Designing a small binder for the strand edges of CcmA

The target is the cell-shape protein CcmA from Paracoccaceae, possibly a single domain of it: MAGTVIESDLTVDGNISSPEGAISVKGKVTGDITAKAVDVAGGGQVNGAVNADTVSIQGSQSGSVSCGELSLGATSKVNSQVTAKTMTSEKGAKLVGEVKITGG

The starting design is a 63-residue minibinder: DDAREDRVRLLSERRDADGNVVLEFLMADGDRPSRLTLTYNPRSRLEVVPDGNVLRLRAAPPQ

The site spans roughly the target's first twenty residues. The binder's third strand pairs, backbone to backbone, with target D13, N15 and S17, and its fifth strand pairs with target G3, V5 and E7. Binder side chains rest against target T4, I6, L10 and I16. All structures and binding outcomes here are computational estimates, and none has been measured. Each mutant is built on, and compared with, the current lead, which at first is the starting design.

What happens with L38E/L46A/L55V? Binder L38 packs against target I16, L46 touches target L10, and L55 pairs with target G3 and V5. Predicted affinity falls sharply, and no reliable bound structure emerges. A charge beside I16 and two shortened leucines probably weaken the nonpolar packing, though their effects cannot be separated.

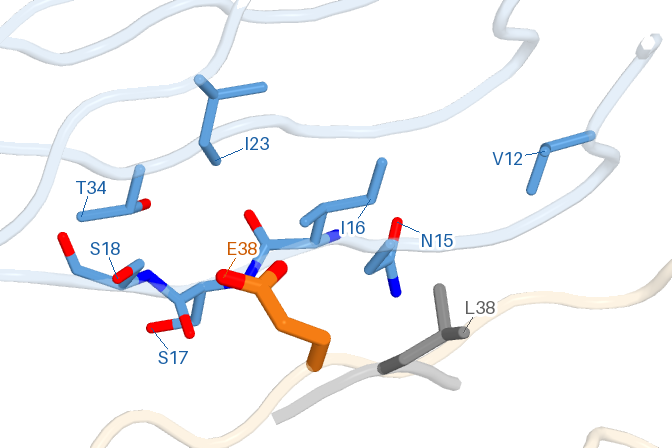
L38E, overlaid on the earlier pose near target V12, I16 and I23, with the old side chain gray, the new one orange and target residues blue. Each close-up shows one of several predicted models, with close polar atoms joined by dashes; some don't hold up in repeat predictions, and the text doesn't count them.

How about T37E alone, where the threonine's backbone bonds to target S17? This mutation is predicted to impair binding. The backbone bond survives, so the contacts offer no explanation. Threonine's branched side chain favors strands, and glutamate may support this one less well.

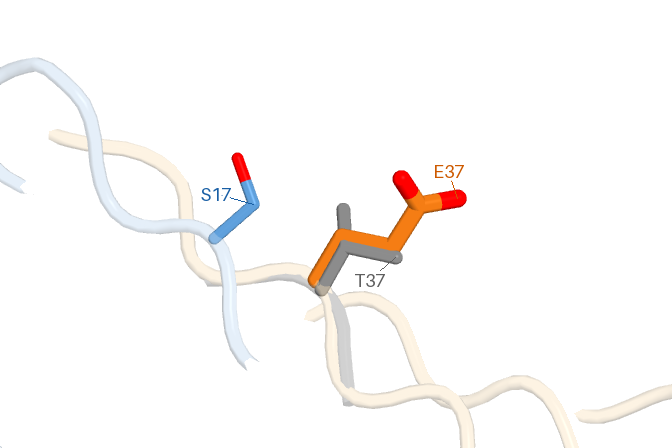
T37E beside target S17.

Binder D29 hydrogen-bonds to the backbone of target M1 and A2, while L36 rests on target T4. Can D29W/L36Y stand in for them? The pair is expected to reduce affinity greatly, and the complex cannot be modelled with confidence. Tryptophan cannot accept hydrogen bonds as aspartate does, and either ring might crowd the site.

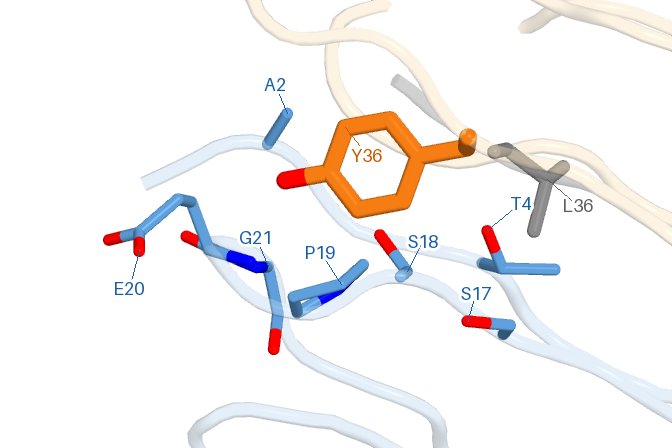
L36Y, overlaid on the earlier pose near target T4, S18 and P19.

What does L23R/L46I do? Binder L23 has no lasting contact with the target, and L46 packs against target L10. Predicted affinity rises, and this mutant becomes the current lead. I46 reaches both L10 and V12 of the target, binder V54 now touches target V5, and R23 stays off the interface. Isoleucine may suit this nonpolar patch and its own strand better, but R23 could also contribute indirectly.

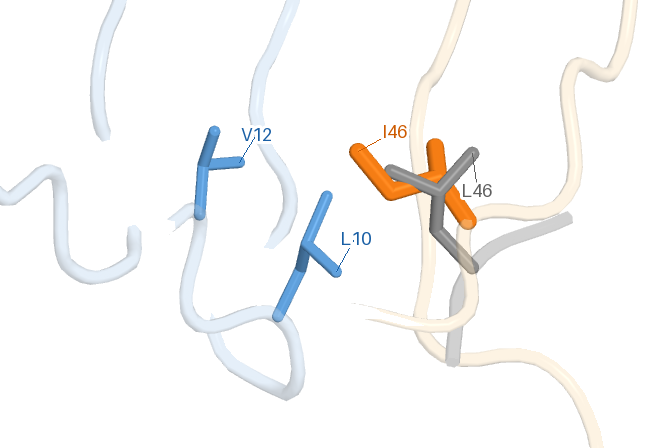
L46I with target L10 and V12.

Does L38T/T39S matter, given that L38 covers target I16 and T39 pairs with target N15? It does: predicted affinity falls steeply. S39 keeps the backbone bond, but T38 only grazes N15 and I16. Lost nonpolar packing is a likely cause, and serine may also make a poorer strand.

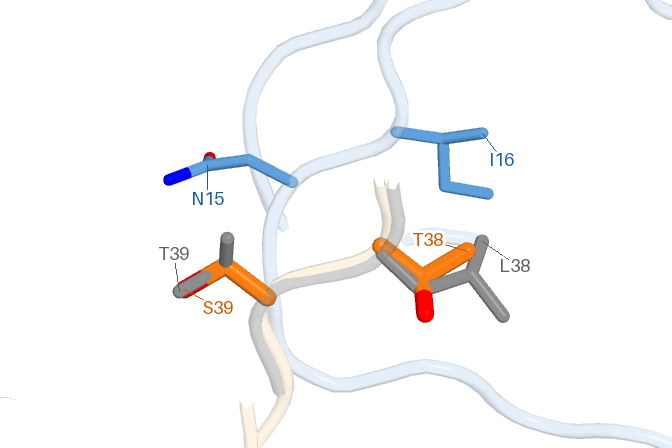
L38T and T39S beside target N15 and I16.

Where does D2S/I46V/V54A take us? Binder D2 is off the interface, I46 touches target L10 and V12, and V54 touches target V5. Predicted affinity is essentially unchanged, so the current lead stays. V46 reaches only L10, A54 just brushes target G3, and binder N53 loses its bond to G3. These contacts seem dispensable here, so the V12 contact alone may not explain the earlier gain.

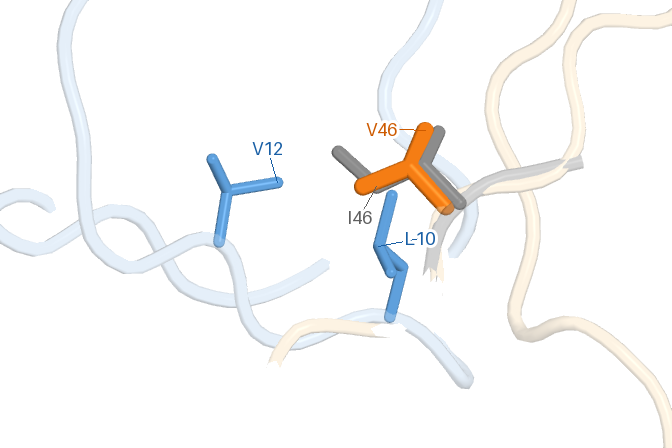
I46V with target L10 and V12.

Binder L36 packs against target T4, and R45 lightly touches target L10. What would you expect of L36Q/R45M? It is predicted to impair binding severely. Q36 hydrogen-bonds to target S18 and gives up T4, binder R35 loses its backbone bond to S18, and M45 makes no lasting contact. The new polar bond seems a poor exchange for leucine's packing.

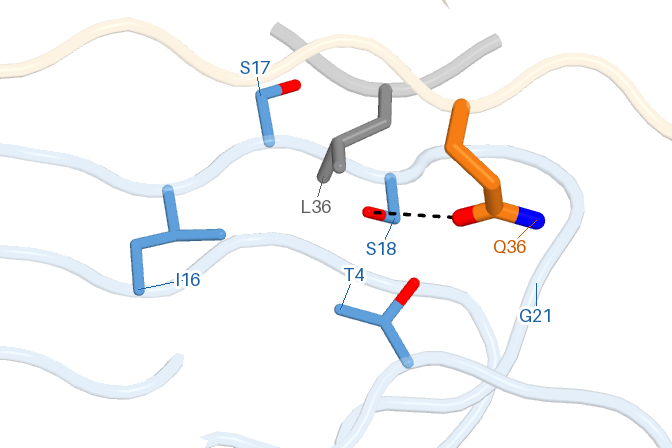
L36Q among target T4, I16, S18 and G21.

And L38Y/N53S, replacing the leucine on target I16 and the asparagine paired with target G3? Predicted affinity falls a long way. Both contacts persist, yet binder D29 lets go of target A2, and L36 leaves target T4. The larger ring may push neighboring parts of the interface apart, although S53 could share the responsibility.

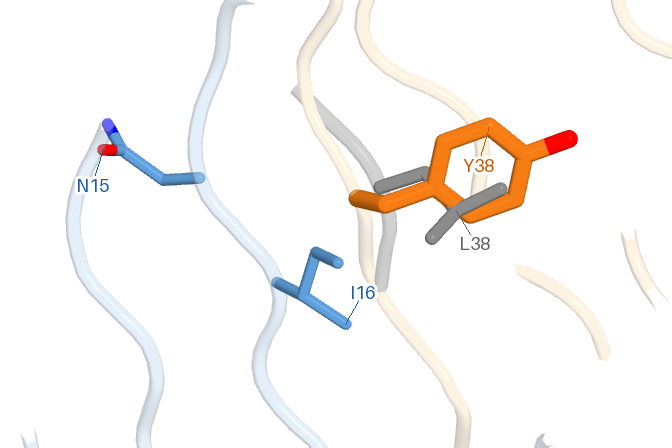
L38Y beside target N15 and I16.

How does T37D/Y40R fare? T37 pairs with target S17, and Y40 skims target V12, D13 and G14. This mutant is expected to reduce affinity drastically, and it yields no dependable pose. Aspartate is a poor strand former, which fits the T37E result, and removing the tyrosine may further unsettle the strand.

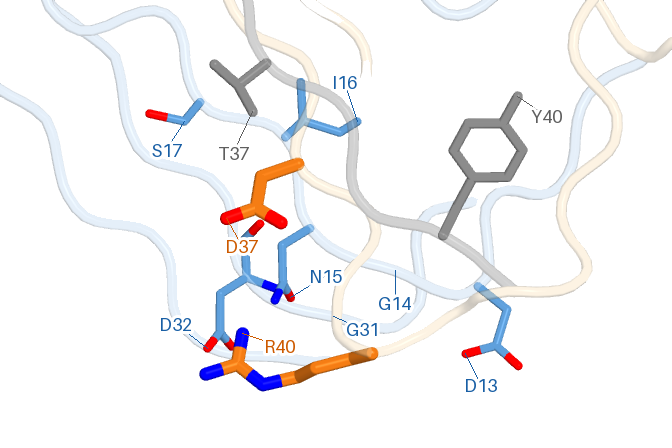
T37D and Y40R, overlaid on the earlier pose near target D13, G14, N15 and S17.

What if the same two positions change in R32Q/T37Y/Y40L, along with binder R32, which forms a salt bridge with target E20? Predicted affinity falls. Y37 keeps its backbone bond and adds packing on target S17 and P19, L40 remains marginal, and binder N41 gains a bond to target D13. However, the salt bridge disappears, as do the contacts of binder S44 with D13 and I46 with target V12. The additions apparently fail to offset what is disturbed.

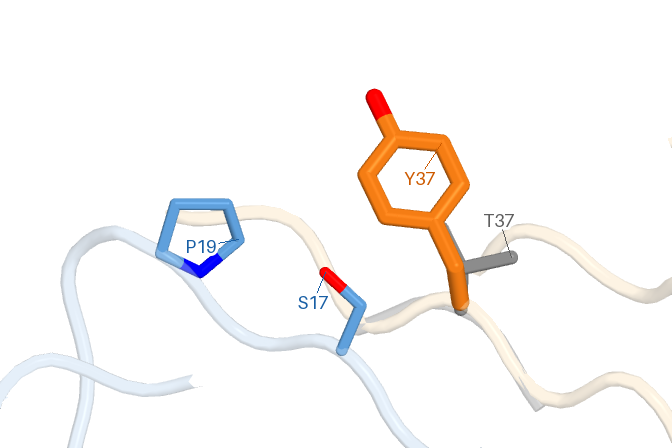
T37Y with target S17 and P19.

Binder R35 and T39 bond through their backbones to target S18 and N15, and Y40 hardly touches the target. What follows from R35E/T39V/Y40A? A large fall in predicted affinity. Both bonds remain, V39 adds packing on N15, and A40 is still marginal, so the contacts do not account for it. Perhaps Y40 supports the binder's fold, or E35 is unwelcome near target E20.

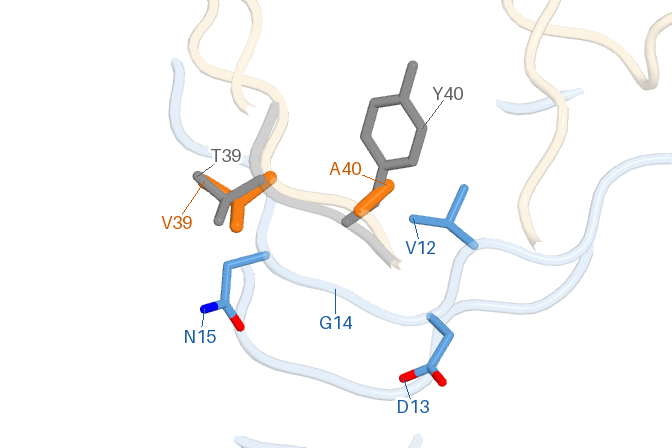
T39V and Y40A along target V12, D13, G14 and N15.

What about R32N/R43Q/S44A? Binder R32 and R43 form salt bridges with target E20 and D13, and S44 bonds to the backbone of D13. The combination is predicted to impair binding. None of the replacements holds a contact, and binder I46 slips off target V12. Removing several polar links together probably loosens this edge.

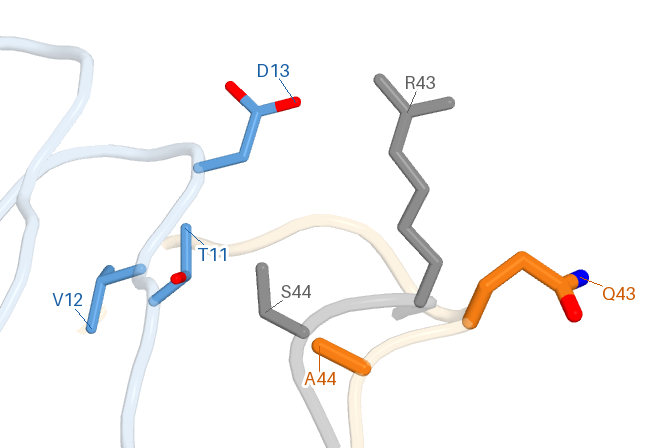
R43Q and S44A near target T11, V12 and D13.

Is R32M/N41R any different? It alters the partner of target E20 again, plus the asparagine that pairs with and packs against target D13. Predicted affinity holds about level, and the current lead is retained. M32 loses the salt bridge, while R41 preserves both contacts with D13. Unless the mutations offset each other, the E20 bridge matters little.

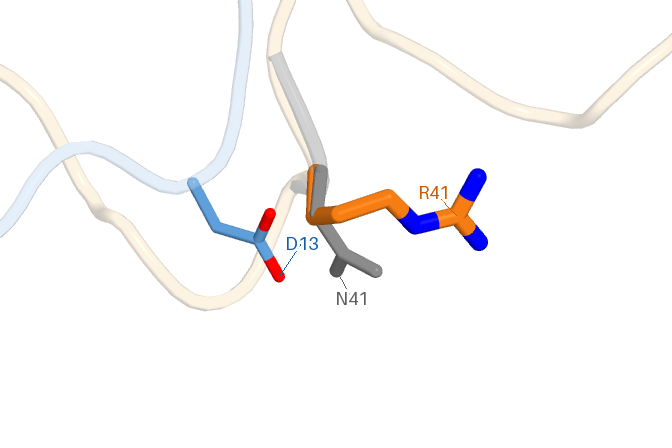
N41R beside target D13.

R35 bonds to target S18 through its backbone, and L38 lies against target I16. Where does R35V/L38K leave the design? Predicted affinity falls heavily, with no trustworthy pose to inspect. Lysine's charge seems ill suited to a nonpolar neighbor, as glutamate's did, but V35 may contribute too.

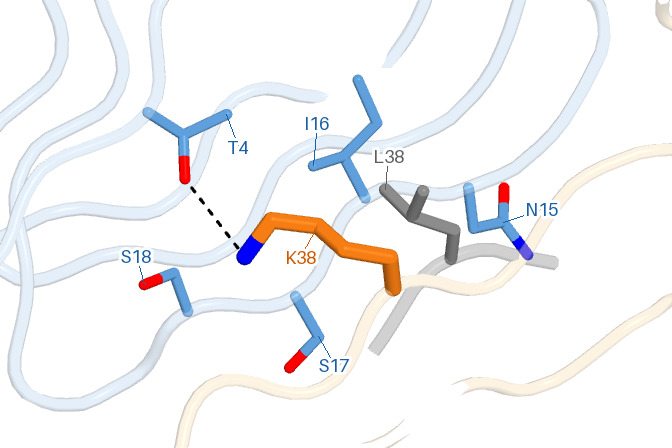
L38K near target T4, I16 and S18.

On the fifth strand, how does L55H/R58W work out? L55 pairs with target G3 and V5, and R58 packs against target E7. The mutant is expected to reduce affinity markedly. H55 and W58 keep those contacts, but binder A59 loses its backbone bond to target D9. The rings may fit poorly enough to fray the strand's end, and a positive charge is lost beside acidic residues.

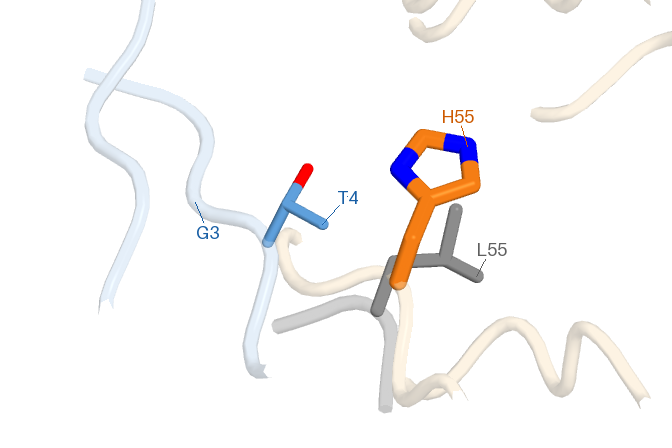
L55H with target G3 and T4.

Binder V48, in the fourth strand, makes no lasting contact with the target. What does V48P do? It is predicted to improve binding and is carried forward into the current lead. P48 makes no lasting contact either, and binder V54 even loses its packing on target V5, so the contacts leave the gain unexplained. Proline may stiffen the backbone in a useful shape.

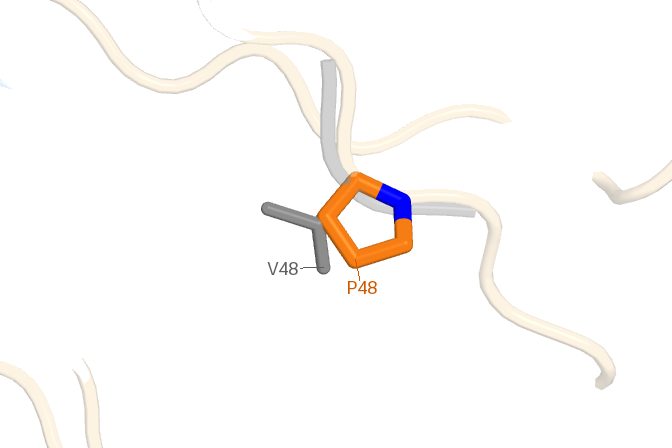
V48P, with no target residue close enough to draw.

What of D1S/E5R/A28Y, at three binder positions that lack steady contact with the target? This mutant is expected to enhance affinity, and it takes over as the current lead. S1 and R5 remain off the interface, and Y28 only brushes target A2. Contacts explain little here. A more positive binder may suit this acidic target, or the fold may benefit, but no single mutation can be credited.

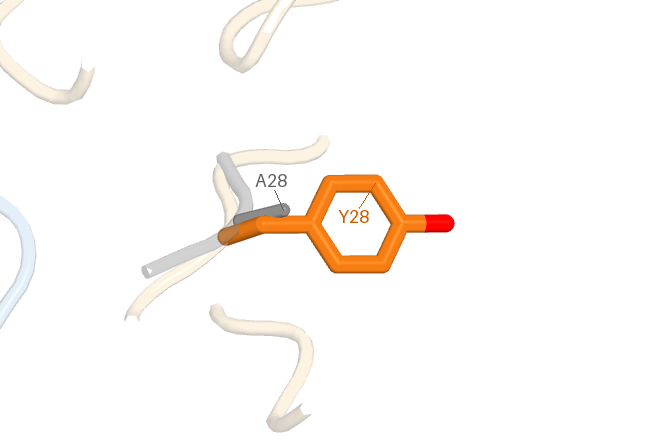
A28Y, with no target residue near enough to be shown.

Binder R56 packs and forms a salt bridge with target E7, but also sits near the like charge of target K26. Which way does R56Y go? Predicted affinity barely moves, and the current lead keeps its arginine. Y56 packs against target V5 and E7, and binder S44 gains a bond to target T11, while the salt bridges from R56 to E7 and binder R58 to target D9 vanish. Added packing and relief from repulsion may balance the lost attraction.

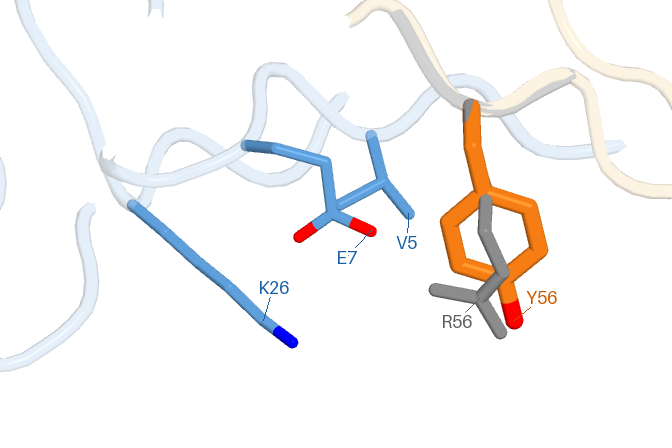
R56Y with target V5, E7 and K26.

How does T39Y/R58D turn out? T39 pairs with target N15, and R58 packs against target E7 and bridges to target D9. Predicted affinity falls sharply, and no convincing complex forms in the model. D58 would probably be repelled by both acidic residues, and Y39 may disturb its strand.

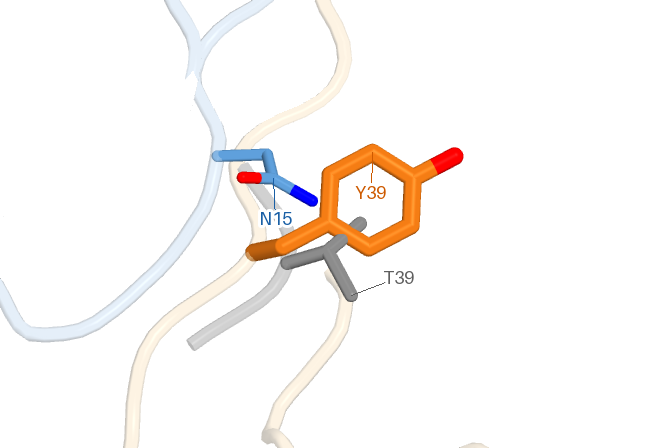
T39Y, overlaid on the earlier pose beside target N15.

The best design overall carries D1S/E5R/L23R/A28Y/L46I/V48P. It has a confidently modelled interface and is predicted to bind far better than the starting design: SDARRDRVRLLSERRDADGNVVREFLMYDGDRPSRLTLTYNPRSRIEPVPDGNVLRLRAAPPQ

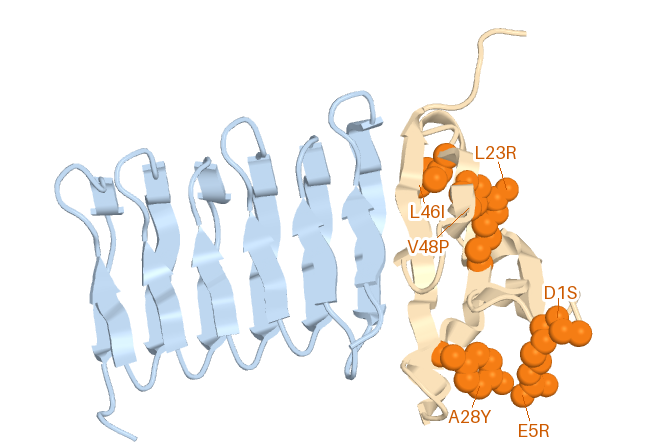
The whole final complex, with the target pale blue, the binder pale orange and the side chains that differ from the start as orange spheres.

So what does this target want? The predictions favor two well-formed strand pairings: binder T37, T39 and N41 along target S17, N15 and D13, and binder L55 and L57 along target G3, V5 and E7. They favor medium-sized nonpolar side chains, with binder L36 on target T4, L38 on I16, L57 on T4 and I6, and isoleucine or valine at binder position 46 against L10. Around these, they support keeping binder D29 at the target's first residues, S44 by target D13, and R58 by target E7 and D9. Binder positions 32, 41 and 56 appear more tolerant, and changes away from the interface can help.

The predictions argue against charged, polar or aromatic replacements for binder L36 and L38, against acids at positions 37 and 58, and for caution with R35, T39, Y40 and L55. Most of these lessons come from combined mutations, so they describe regions more securely than single residues.